Student: The target is the molybdopterin synthase sulfur carrier subunit from Thermocladium: MRIKVWFLATLFNLAGDLWINMAVPDGATINDLLQAISNIKPAVIHAVMDGERLKRDYIITVNGRDIAFLSGSMTVLREGDEVAIFPSLILS

The starting binder is a nanobody: QVQLVESGGGLVQVGGSLRLSCVVSGSIDNVISVGWYRQAPGKRREMVADIFIGGNIFYAGSVKGRFTISRDNAKKTSYLQMNNVKPEDTGVYYCRLFASRMYWGQGTQVTVSS

Folding the sequences together gives this model.
Amino acid sequence: MRIKVWFLATLFNLAGDLWINMAVPDGATINDLLQAISNIKPAVIHAVMDGERLKRDYIITVNGRDIAFLSGSMTVLREGDEVAIFPSLILS
Amino acid sequence: QVQLVESGGGLVQVGGSLRLSCVVSGSIDNVISVGWYRQAPGKRREMVADIFIGGNIFYAGSVKGRFTISRDNAKKTSYLQMNNVKPEDTGVYYCRLFASRMYWGQGTQVTVSS
């Protein structure tokens, strides 16, 4: 299945692309997508991940919905989903 | 149906100023950000400025200090104030709205002449 991934705000500079299309297996999760991204954009993943966890400074949305309100990294993706990665507005 | 309409593009002299406007029509829920992007001939579309609903604003390094993004939520309008323009600012400027999906305008041409 095809997933469109957007690198917004400060991540645009790090990714070098505004968006990419990713081919992932049917039934793939956000975790599977992040692993696939690490193969082509490792600098982005290093910036947003702490080990296997998304840093608190970043948000991932699926079709405009924060995965924190879905199943987190285990959120299942569907054909044509739009995934966006961007910095959180929260000051820590 | 959601539509984004850019206006204010045109010819501007090096060092001059131009103000772009983007009006959103239709109903949109859960807006996350509004941004301005540009594409020069032979180049990829790049971020110029992006303003997130919580108030955080991001600029491309090449325009920081020269361009200002703002919005008027009552008018469903965003603005890009372009000051001290340079030849490299030439391109098609697109308004983008980030909600359940990305919405794009048709673009407005900005041409910087010496």
């Amino acid at each position: 299945m095809r997933i469109k991934v957007w690198f917004l705000a400060t991540l645009f500079n790090l990714a070098g692309d505004l968006w990419i299309n990713m081919a992932v297996p049917d039934g793939a999760t956000i975790n599977d997508l992040l692993q696939a991204i690490s193969n082509i954009k490792p600098a982005v993943i290093h910036a947003v991940m702490d080990g296997e966890r998304l840093k608190r400074d970043y948000i991932i949305t699926v079709n405009g919905r924060d995965i924190a309100f879905l199943s987190g990294s285990m959120t299942v993706l569907r054909e044509g989903d739009e995934v966006a990665i961007f910095p959180s507005l929260i000051l820590s | 149906q959601v539509q984004l309409v850019e206006s204010g593009g045109g010819l501007v002299q090096v060092g001059g100023s131009l103000r772009l406007s983007c009006v959103v029509s239709g109903s949109i829920d859960n807006v996350i950000s509004v941004g301005w992007y540009r594409q020069a001939p032979g180049k990829r579309r790049e971020m110029v400025a992006d303003i997130f609903i919580g108030g955080n604003i991001f600029y491309a390094g090449s325009v920081k200090g020269r361009f200002t993004i703002s919005r008027d939520n009552a008018k469903k309008t965003s603005y890009l104030q372009m000051n001290n323009v340079k030849p490299e600012d030439t391109g098609v400027y697109y308004c983008r709205l980030f909600a359940s999906r990305m919405y794009w305008g048709q673009g407005t041409q900005v041409t910087v002449s010496s």

Tutor: Every structure and binding outcome here is predicted by computation, not measured.

Student: Numbering each chain sequentially, the binder's CDR3 residue Phe98 rests against target Leu8, Ala84 and Phe86, while its Ser100 grazes target Asn63 and Gly64. Does F98T+S100N weaken or strengthen binding?

Tutor: It greatly weakens predicted binding. Thr98 only brushes target Leu8, and Asn100 makes faint contacts. Losing a large ring from a hydrophobic patch is the likely cause, though the substitutions aren't separated. The starting design remains the parent sequence.

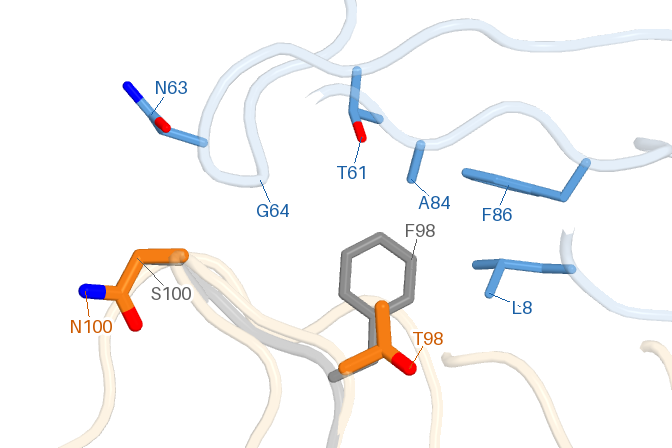
F98T+S100N, with old side chains gray, new ones orange and target residues blue, including Leu8, Ala84 and Phe86. These views use one predicted model apiece and draw its polar contacts as dashes; the text counts only contacts that most of the models share.

Student: Phe58 in CDR2 contacts target Ala9, Thr10 and Pro87. After F58I+S100Q, does the binder attach better?

Tutor: No, it is predicted to attach less well. Ile58 only skims target Ala9 and Ile90, and Gln100 is as loosely engaged as serine. Isoleucine probably cannot cover the surface that the ring does.

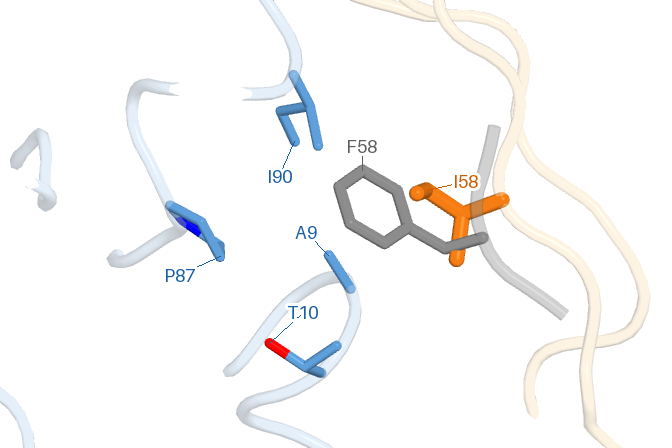
F58I beside target Ala9, Thr10, Pro87 and Ile90.

Student: Returning to Phe98 on its hydrophobic patch and the lightly engaged Ser100, how would F98T+S100P change the interaction?

Tutor: It would be expected to weaken it severely. No reliable bound arrangement emerges, so there are no new contacts to interpret.

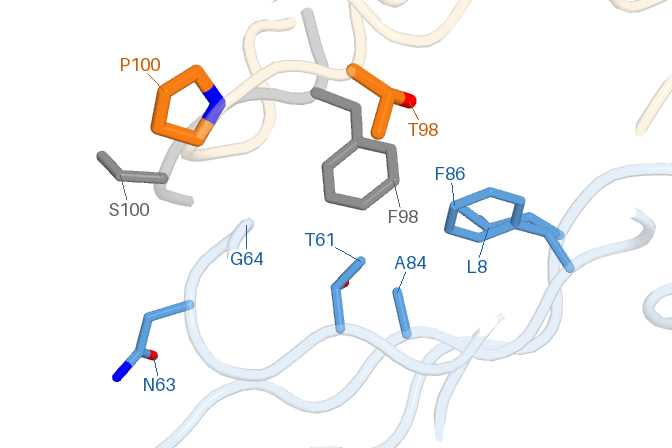
F98T+S100P with target Leu8, Asn63, Gly64, Ala84 and Phe86.

Student: Does S100P alone, at the edge of target Asn63 and Gly64, cost us anything?

Tutor: Yes, some predicted binding is lost, although Pro100 sits more closely against target Gly64. Proline restricts the backbone and removes its amide hydrogen, which may not suit CDR3.

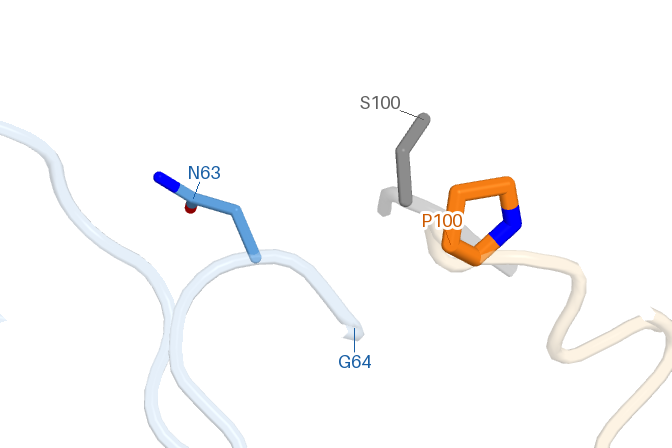
S100P near target Asn63 and Gly64.

Student: Ile32 in CDR1 touches target Gly64 and Phe86. Is the I32L+S100N mutant likely to gain or lose affinity?

Tutor: Likely neither; predicted affinity holds. Leu32 keeps target Gly64 but loses Phe86, and Asn100 stays peripheral. New contacts from binder Phe52 and Phe58 to target Leu8 and Leu89, respectively, may compensate. The parent sequence is unchanged.

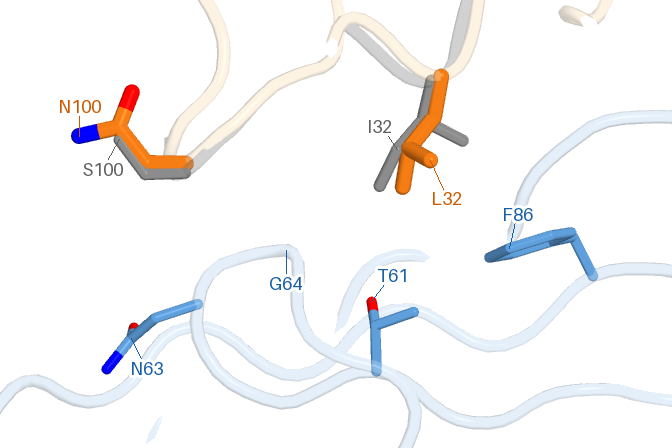
I32L+S100N with target Thr61, Asn63, Gly64 and Phe86.

Student: Asn56 in CDR2 lies against target Leu89, and Arg96 in CDR3 just reaches target Leu8. Is N56Y+R96G harmful or helpful to the complex?

Tutor: Helpful in the predictions, and this becomes the parent sequence. Tyr56 meets target Ile90, Gly96 has no stable target contact, and binder Phe98 trades target Phe86 for Trp6. The gain could reflect tyrosine's nonpolar contact, removal of a bulky charge beside a hydrophobic patch, or both.

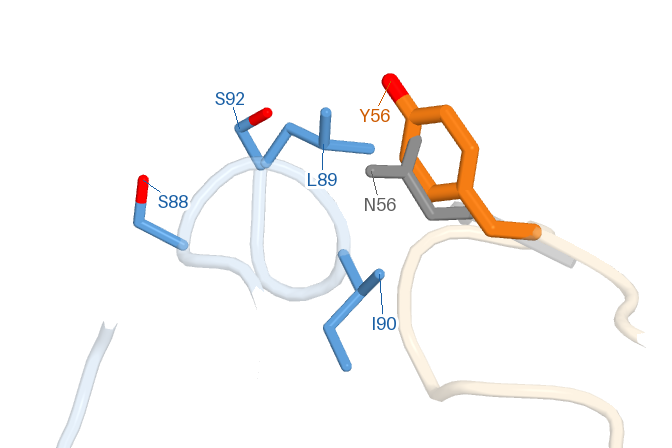
N56Y beside target Ser88, Leu89, Ile90 and Ser92.

Student: Binder Phe58 now touches target Ala9 and Thr10, while its neighbour Tyr59 makes no lasting contact. Does F58L+Y59A weaken or strengthen binding?

Tutor: It weakens modelled binding. Leu58 retains only target Ala9, and framework Glu46 and Trp104 lose their target contacts. The smaller side chain at 58 may seat the binder less well, though Ala59 could contribute indirectly.

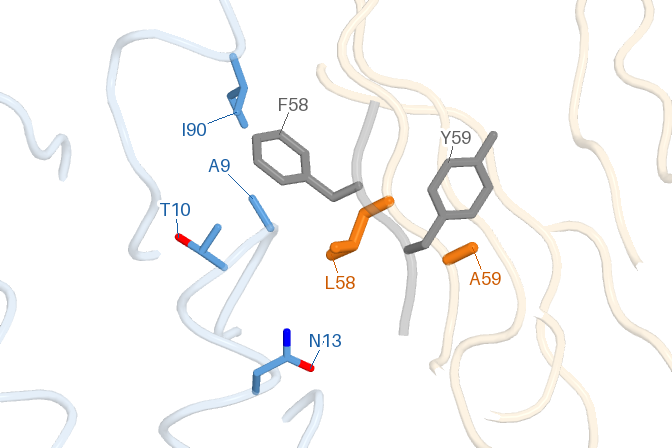
F58L+Y59A with target Ala9, Thr10, Asn13 and Ile90.

Student: Binder Tyr56 leans on target Ile90. After Y56D, does the binder attach better?

Tutor: Yes, it is predicted to attach better, and Asp56 joins the parent sequence. It nestles against target Leu89 and hydrogen-bonds to that residue's backbone. Binder Ile32 also gains target Thr61 and Gly64. A short carboxylate is a good acceptor for an exposed backbone amide, which plausibly suits this target loop better than a bulky ring.

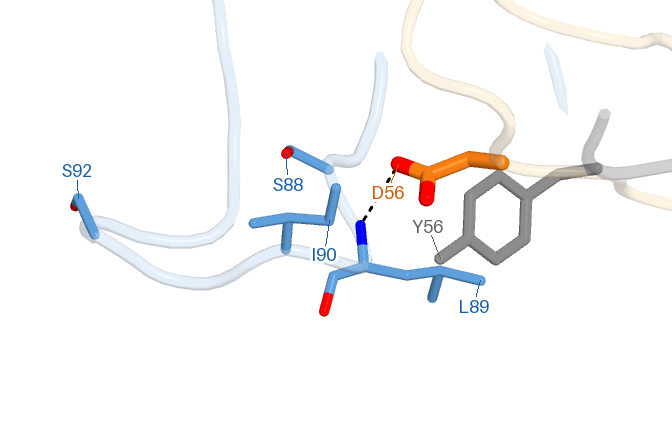
Y56D beside target Ser88, Leu89, Ile90 and Ser92.

Student: Binder Ile32 now contacts target Thr61, Gly64 and Phe86, and Phe52 in CDR2 spans target Ala9 and Phe86. How would I32Y+F52M change the interaction?

Tutor: It would weaken it, by prediction. Tyr32 keeps those contacts and adds a hydrogen bond to the target's Gly64 backbone, but Met52 loses target Ala9, and binder Asp56 loses its hydrogen bond. The new bond apparently cannot offset the losses, and either substitution could be responsible.

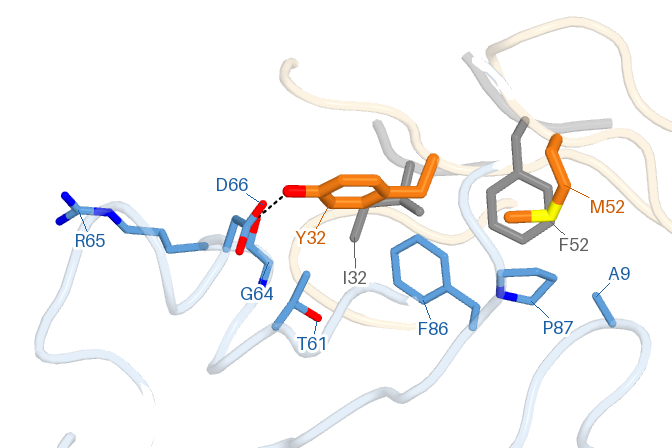
I32Y+F52M with target Ala9, Thr61, Gly64 and Phe86.

Student: Binder Phe58 currently covers target Ala9, Pro87 and Leu89. Does F58I alone cost us anything?

Tutor: Yes, a great deal of predicted binding. Ile58 merely grazes target Ala9 and Thr10, while the binder's Asp56 hydrogen bond and some Ile32 contacts disappear. This single substitution suggests that the broad ring bridges two target segments and steadies the surrounding interface.

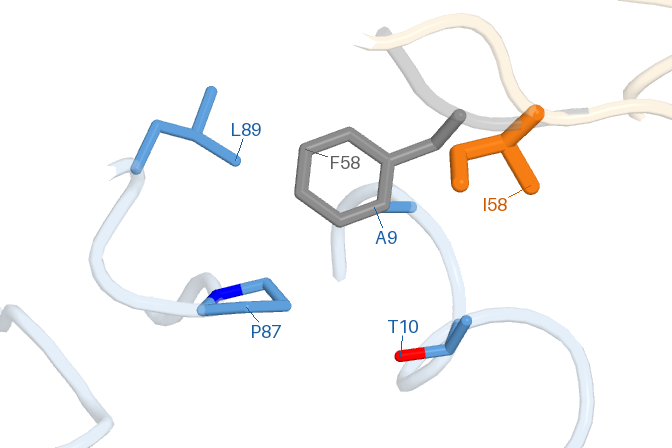
F58I with target Ala9, Thr10, Pro87 and Leu89.

Student: Binder Phe52 and Phe58 share target Ala9 and reach target Phe86 and Pro87, respectively. Is F52N+F58L likely to gain or lose affinity?

Tutor: It is expected to lose affinity heavily. Asn52 hardly reaches target Leu89, and Leu58 holds only target Thr10. Removing both rings probably strips CDR2 of much of its hydrophobic surface.

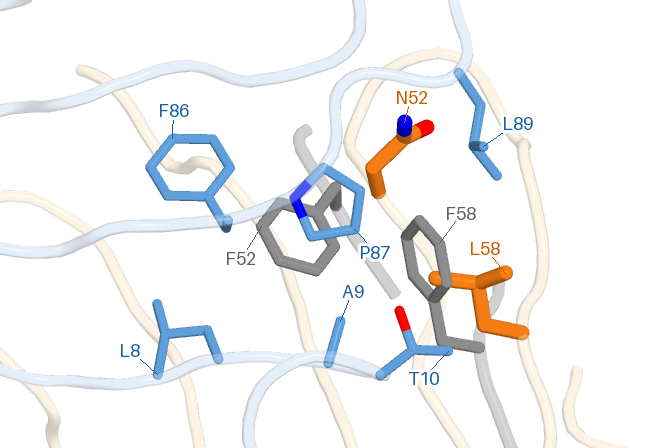
F52N+F58L with target Ala9, Thr10, Phe86, Pro87 and Leu89.

Student: With binder Phe58 bridging those segments and Ser100 now against target Asn63, is F58Q+S100R harmful or helpful?

Tutor: Very harmful to the modelled complex. Gln58 keeps target Ala9 and Pro87 but loses Leu89, while Arg100 hydrogen-bonds to target Asn63. Binder Ile32 and Glu46 also lose contacts. Polar glutamine may be a poor replacement on this nonpolar surface, although arginine could share the blame.

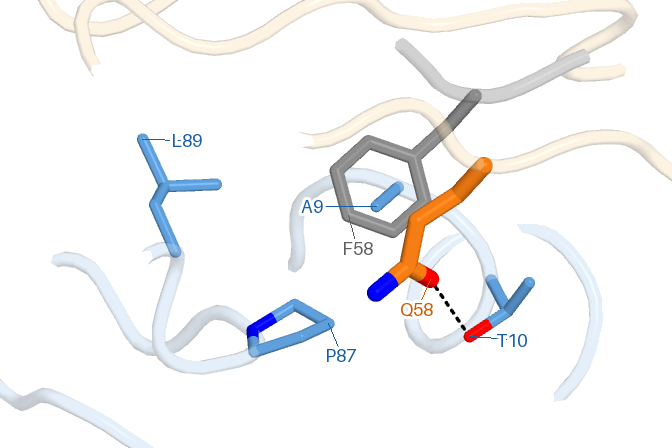
F58Q with target Ala9, Thr10, Pro87 and Leu89.

Student: Gly54 in CDR2 has no consistent target contact, whereas binder Ser100 touches target Asn63. Does G54R+S100N weaken or strengthen binding?

Tutor: It strengthens predicted binding, and both enter the parent sequence. Arg54 lightly touches target Ile59, Ser88, Ile90 and Ser92, and Asn100 keeps target Asn63. Binder Asp56 now also contacts target Ile90 and hydrogen-bonds to its backbone. A better grip on that terminal loop may explain the gain, but neither substitution can be credited alone.

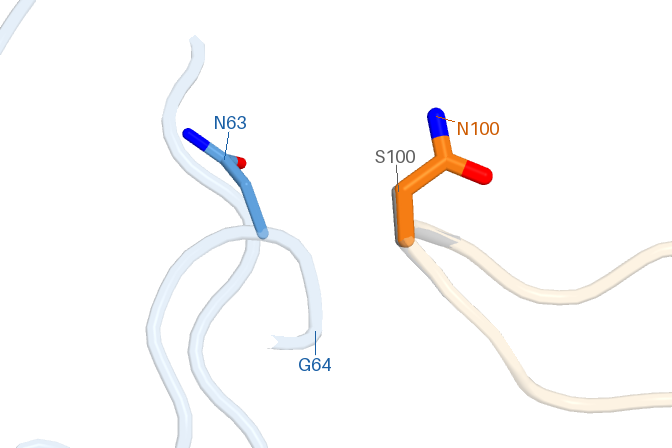
S100N near target Asn63 and Gly64.

Student: Binder Phe58 now meets target Ala9, Thr10, Pro87 and Leu89. After F58Y, does the binder attach better?

Tutor: No, it is predicted to attach about as before, so the parent sequence keeps phenylalanine. Tyr58 retains all but target Leu89, though binder Asp56 loses its bond to that residue. The aromatic ring seems to preserve the essential fit.

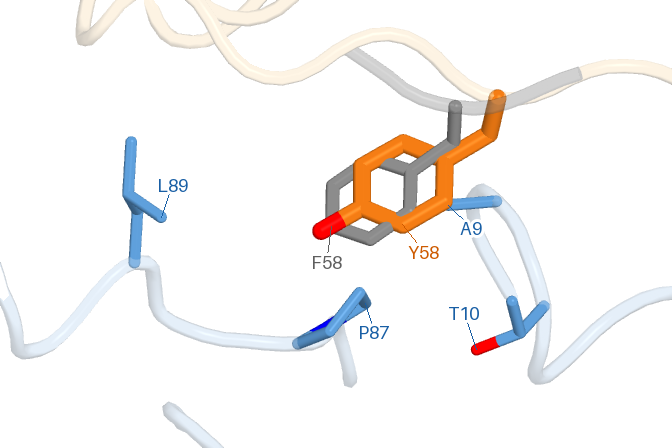
F58Y with target Ala9, Thr10, Pro87 and Leu89.

Student: Asp50 in CDR2 skims target Leu8 and Ala9, and binder Asn100 rests on target Asn63. How would D50G+N100P change the interaction?

Tutor: It would sharply weaken the predicted interaction, leaving no trustworthy pose. Proline at 100 is unfavorable by itself in an earlier mutant, and glycine might loosen CDR2, but there are no contacts to confirm either explanation.

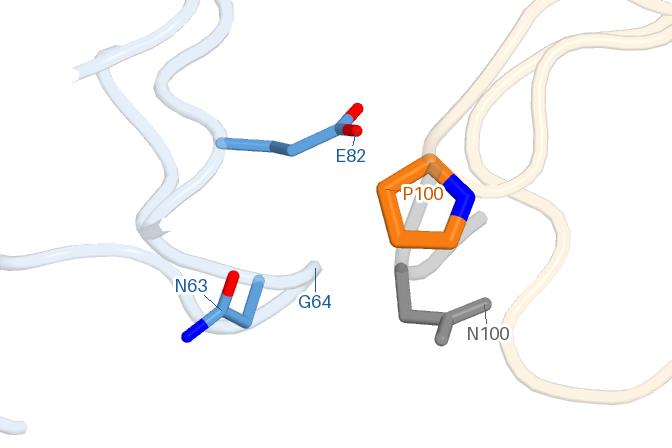
N100P near target Asn63, Gly64 and Glu82.

Student: Met102 in CDR3 lies against target Trp6. Does M102L cost us anything?

Tutor: Yes, predicted binding falls steeply. Leu102 keeps target Trp6 and adds Leu18, so its own contacts don't explain the loss. Elsewhere, binder Tyr37 moves from target Leu18 to Phe12, and binder Ile32 leaves target Thr61 and Gly64. Branched leucine may shift the binder where flexible methionine fits comfortably.

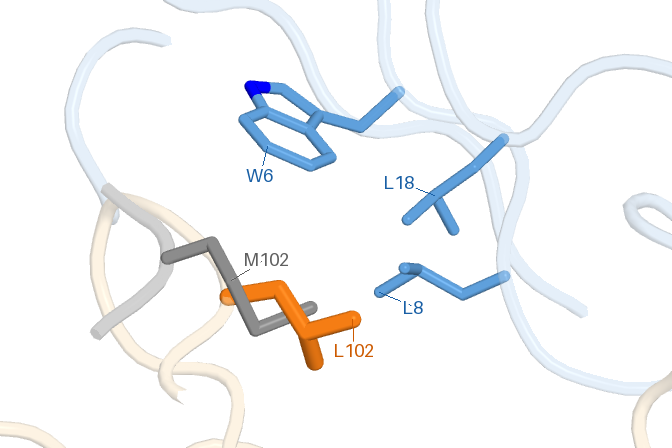
M102L beside target Trp6, Leu8 and Leu18.

Student: In CDR3, Ala99 brushes target Asn63 and Gly64, and Asn100 contacts the former. Is A99S+N100P likely to gain or lose affinity?

Tutor: It is expected to lose affinity. Ser99 makes no persistent contact, while Pro100 touches both target residues. Backbone restriction again seems plausible, as every mutant with Pro100 fares worse than its parent sequence.

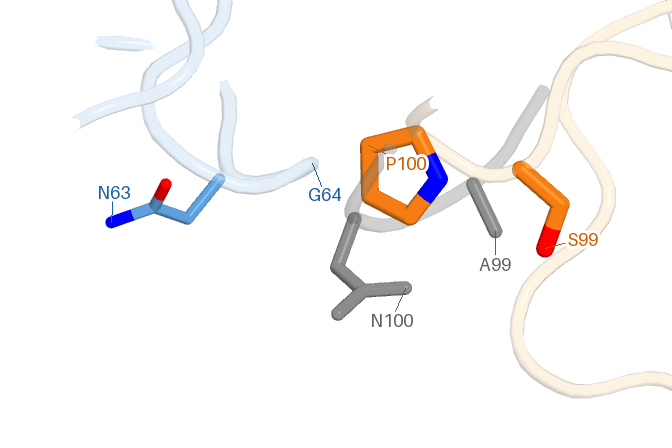
A99S+N100P near target Asn63 and Gly64.

Student: Gly55 in CDR2 grazes target Ile90, and binder Phe98 sits against target Trp6, Leu8 and Ala84. Is G55S+F98H harmful or helpful?

Tutor: Strongly harmful in the predictions. His98 keeps the same partners, but binder Ser55 and Asp56 lose touch with target Ile90. Histidine may be too polar for its patch, or replacing glycine may distort the CDR2 turn.

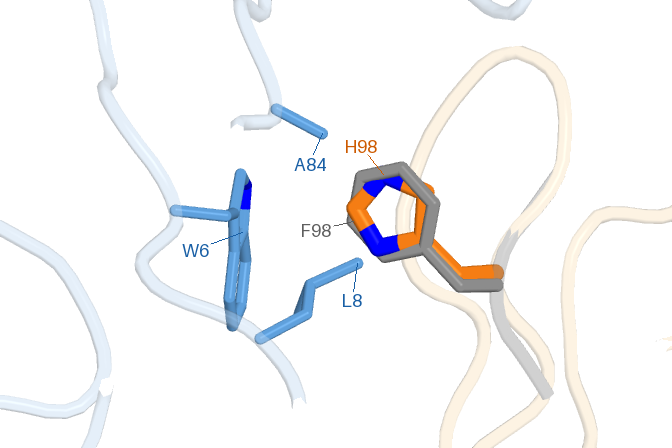
F98H beside target Trp6, Leu8 and Ala84.

Student: Binder Arg54 lightly touches the target's Ile59 and terminal loop, and Arg101 in CDR3 lies against target Glu82. Does R54Q+R101P weaken or strengthen binding?

Tutor: It greatly weakens computed binding. Gln54 has no stable contact, Pro101 meets target Trp6 instead, and framework contacts rearrange. Losing a positive charge near target Glu82, stiffening CDR3 and shortening residue 54 could each contribute.

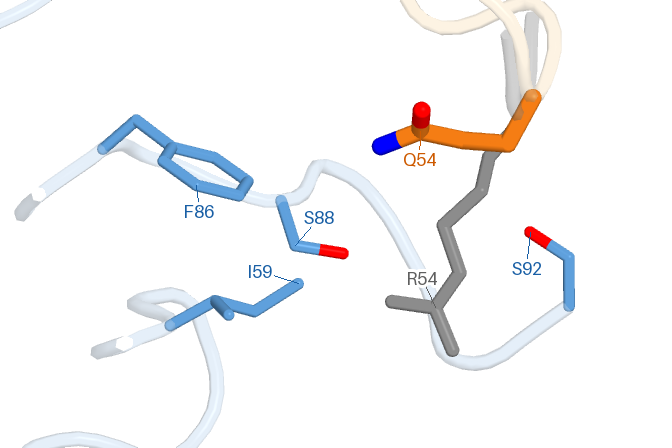
R54Q with target Ile59, Phe86, Ser88 and Ser92.

Student: Which design is best overall?

Tutor: The mutant carrying G54R+N56D+R96G+S100N, which has a confidently modelled interface and is predicted to bind far better than the start: QVQLVESGGGLVQVGGSLRLSCVVSGSIDNVISVGWYRQAPGKRREMVADIFIRGDIFYAGSVKGRFTISRDNAKKTSYLQMNNVKPEDTGVYYCGLFANRMYWGQGTQVTVSS

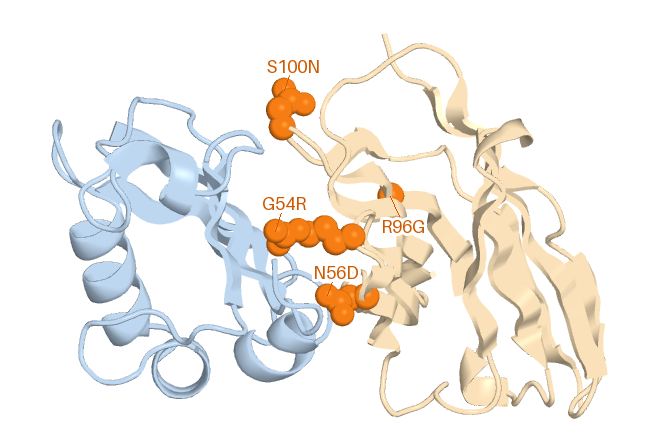
The whole final complex, with the target pale blue, the binder pale orange and side chains that differ from the start as orange spheres.

Student: What does this target want from a binder?

Tutor: The predictions favor a hydrophobic, aromatic core. Binder position 58 wants phenylalanine or tyrosine over target Ala9, Thr10 and Pro87. Phe52 on target Ala9 and Phe86, and Phe98 on target Trp6, Leu8 and Ala84, also look worth keeping, though that evidence comes from paired substitutions. At 102, methionine is favored over leucine against target Trp6.

Around this core, they favor aspartate at 56 to hydrogen-bond with the target's Leu89 and Ile90 backbone, accompanied by binder Arg54, Gly96 and Asn100, whose individual contributions are unresolved. The best design also keeps Ile32 on target Thr61, Gly64 and Phe86, framework Tyr37 and Trp104 on target Leu18, and a salt bridge from Arg44 to target Asp17.

They disfavor proline at 100, nonaromatic residues at 58, and mutants that make 52 or 98 smaller or more polar. An added local contact is no assurance of better predicted binding when contacts elsewhere slip.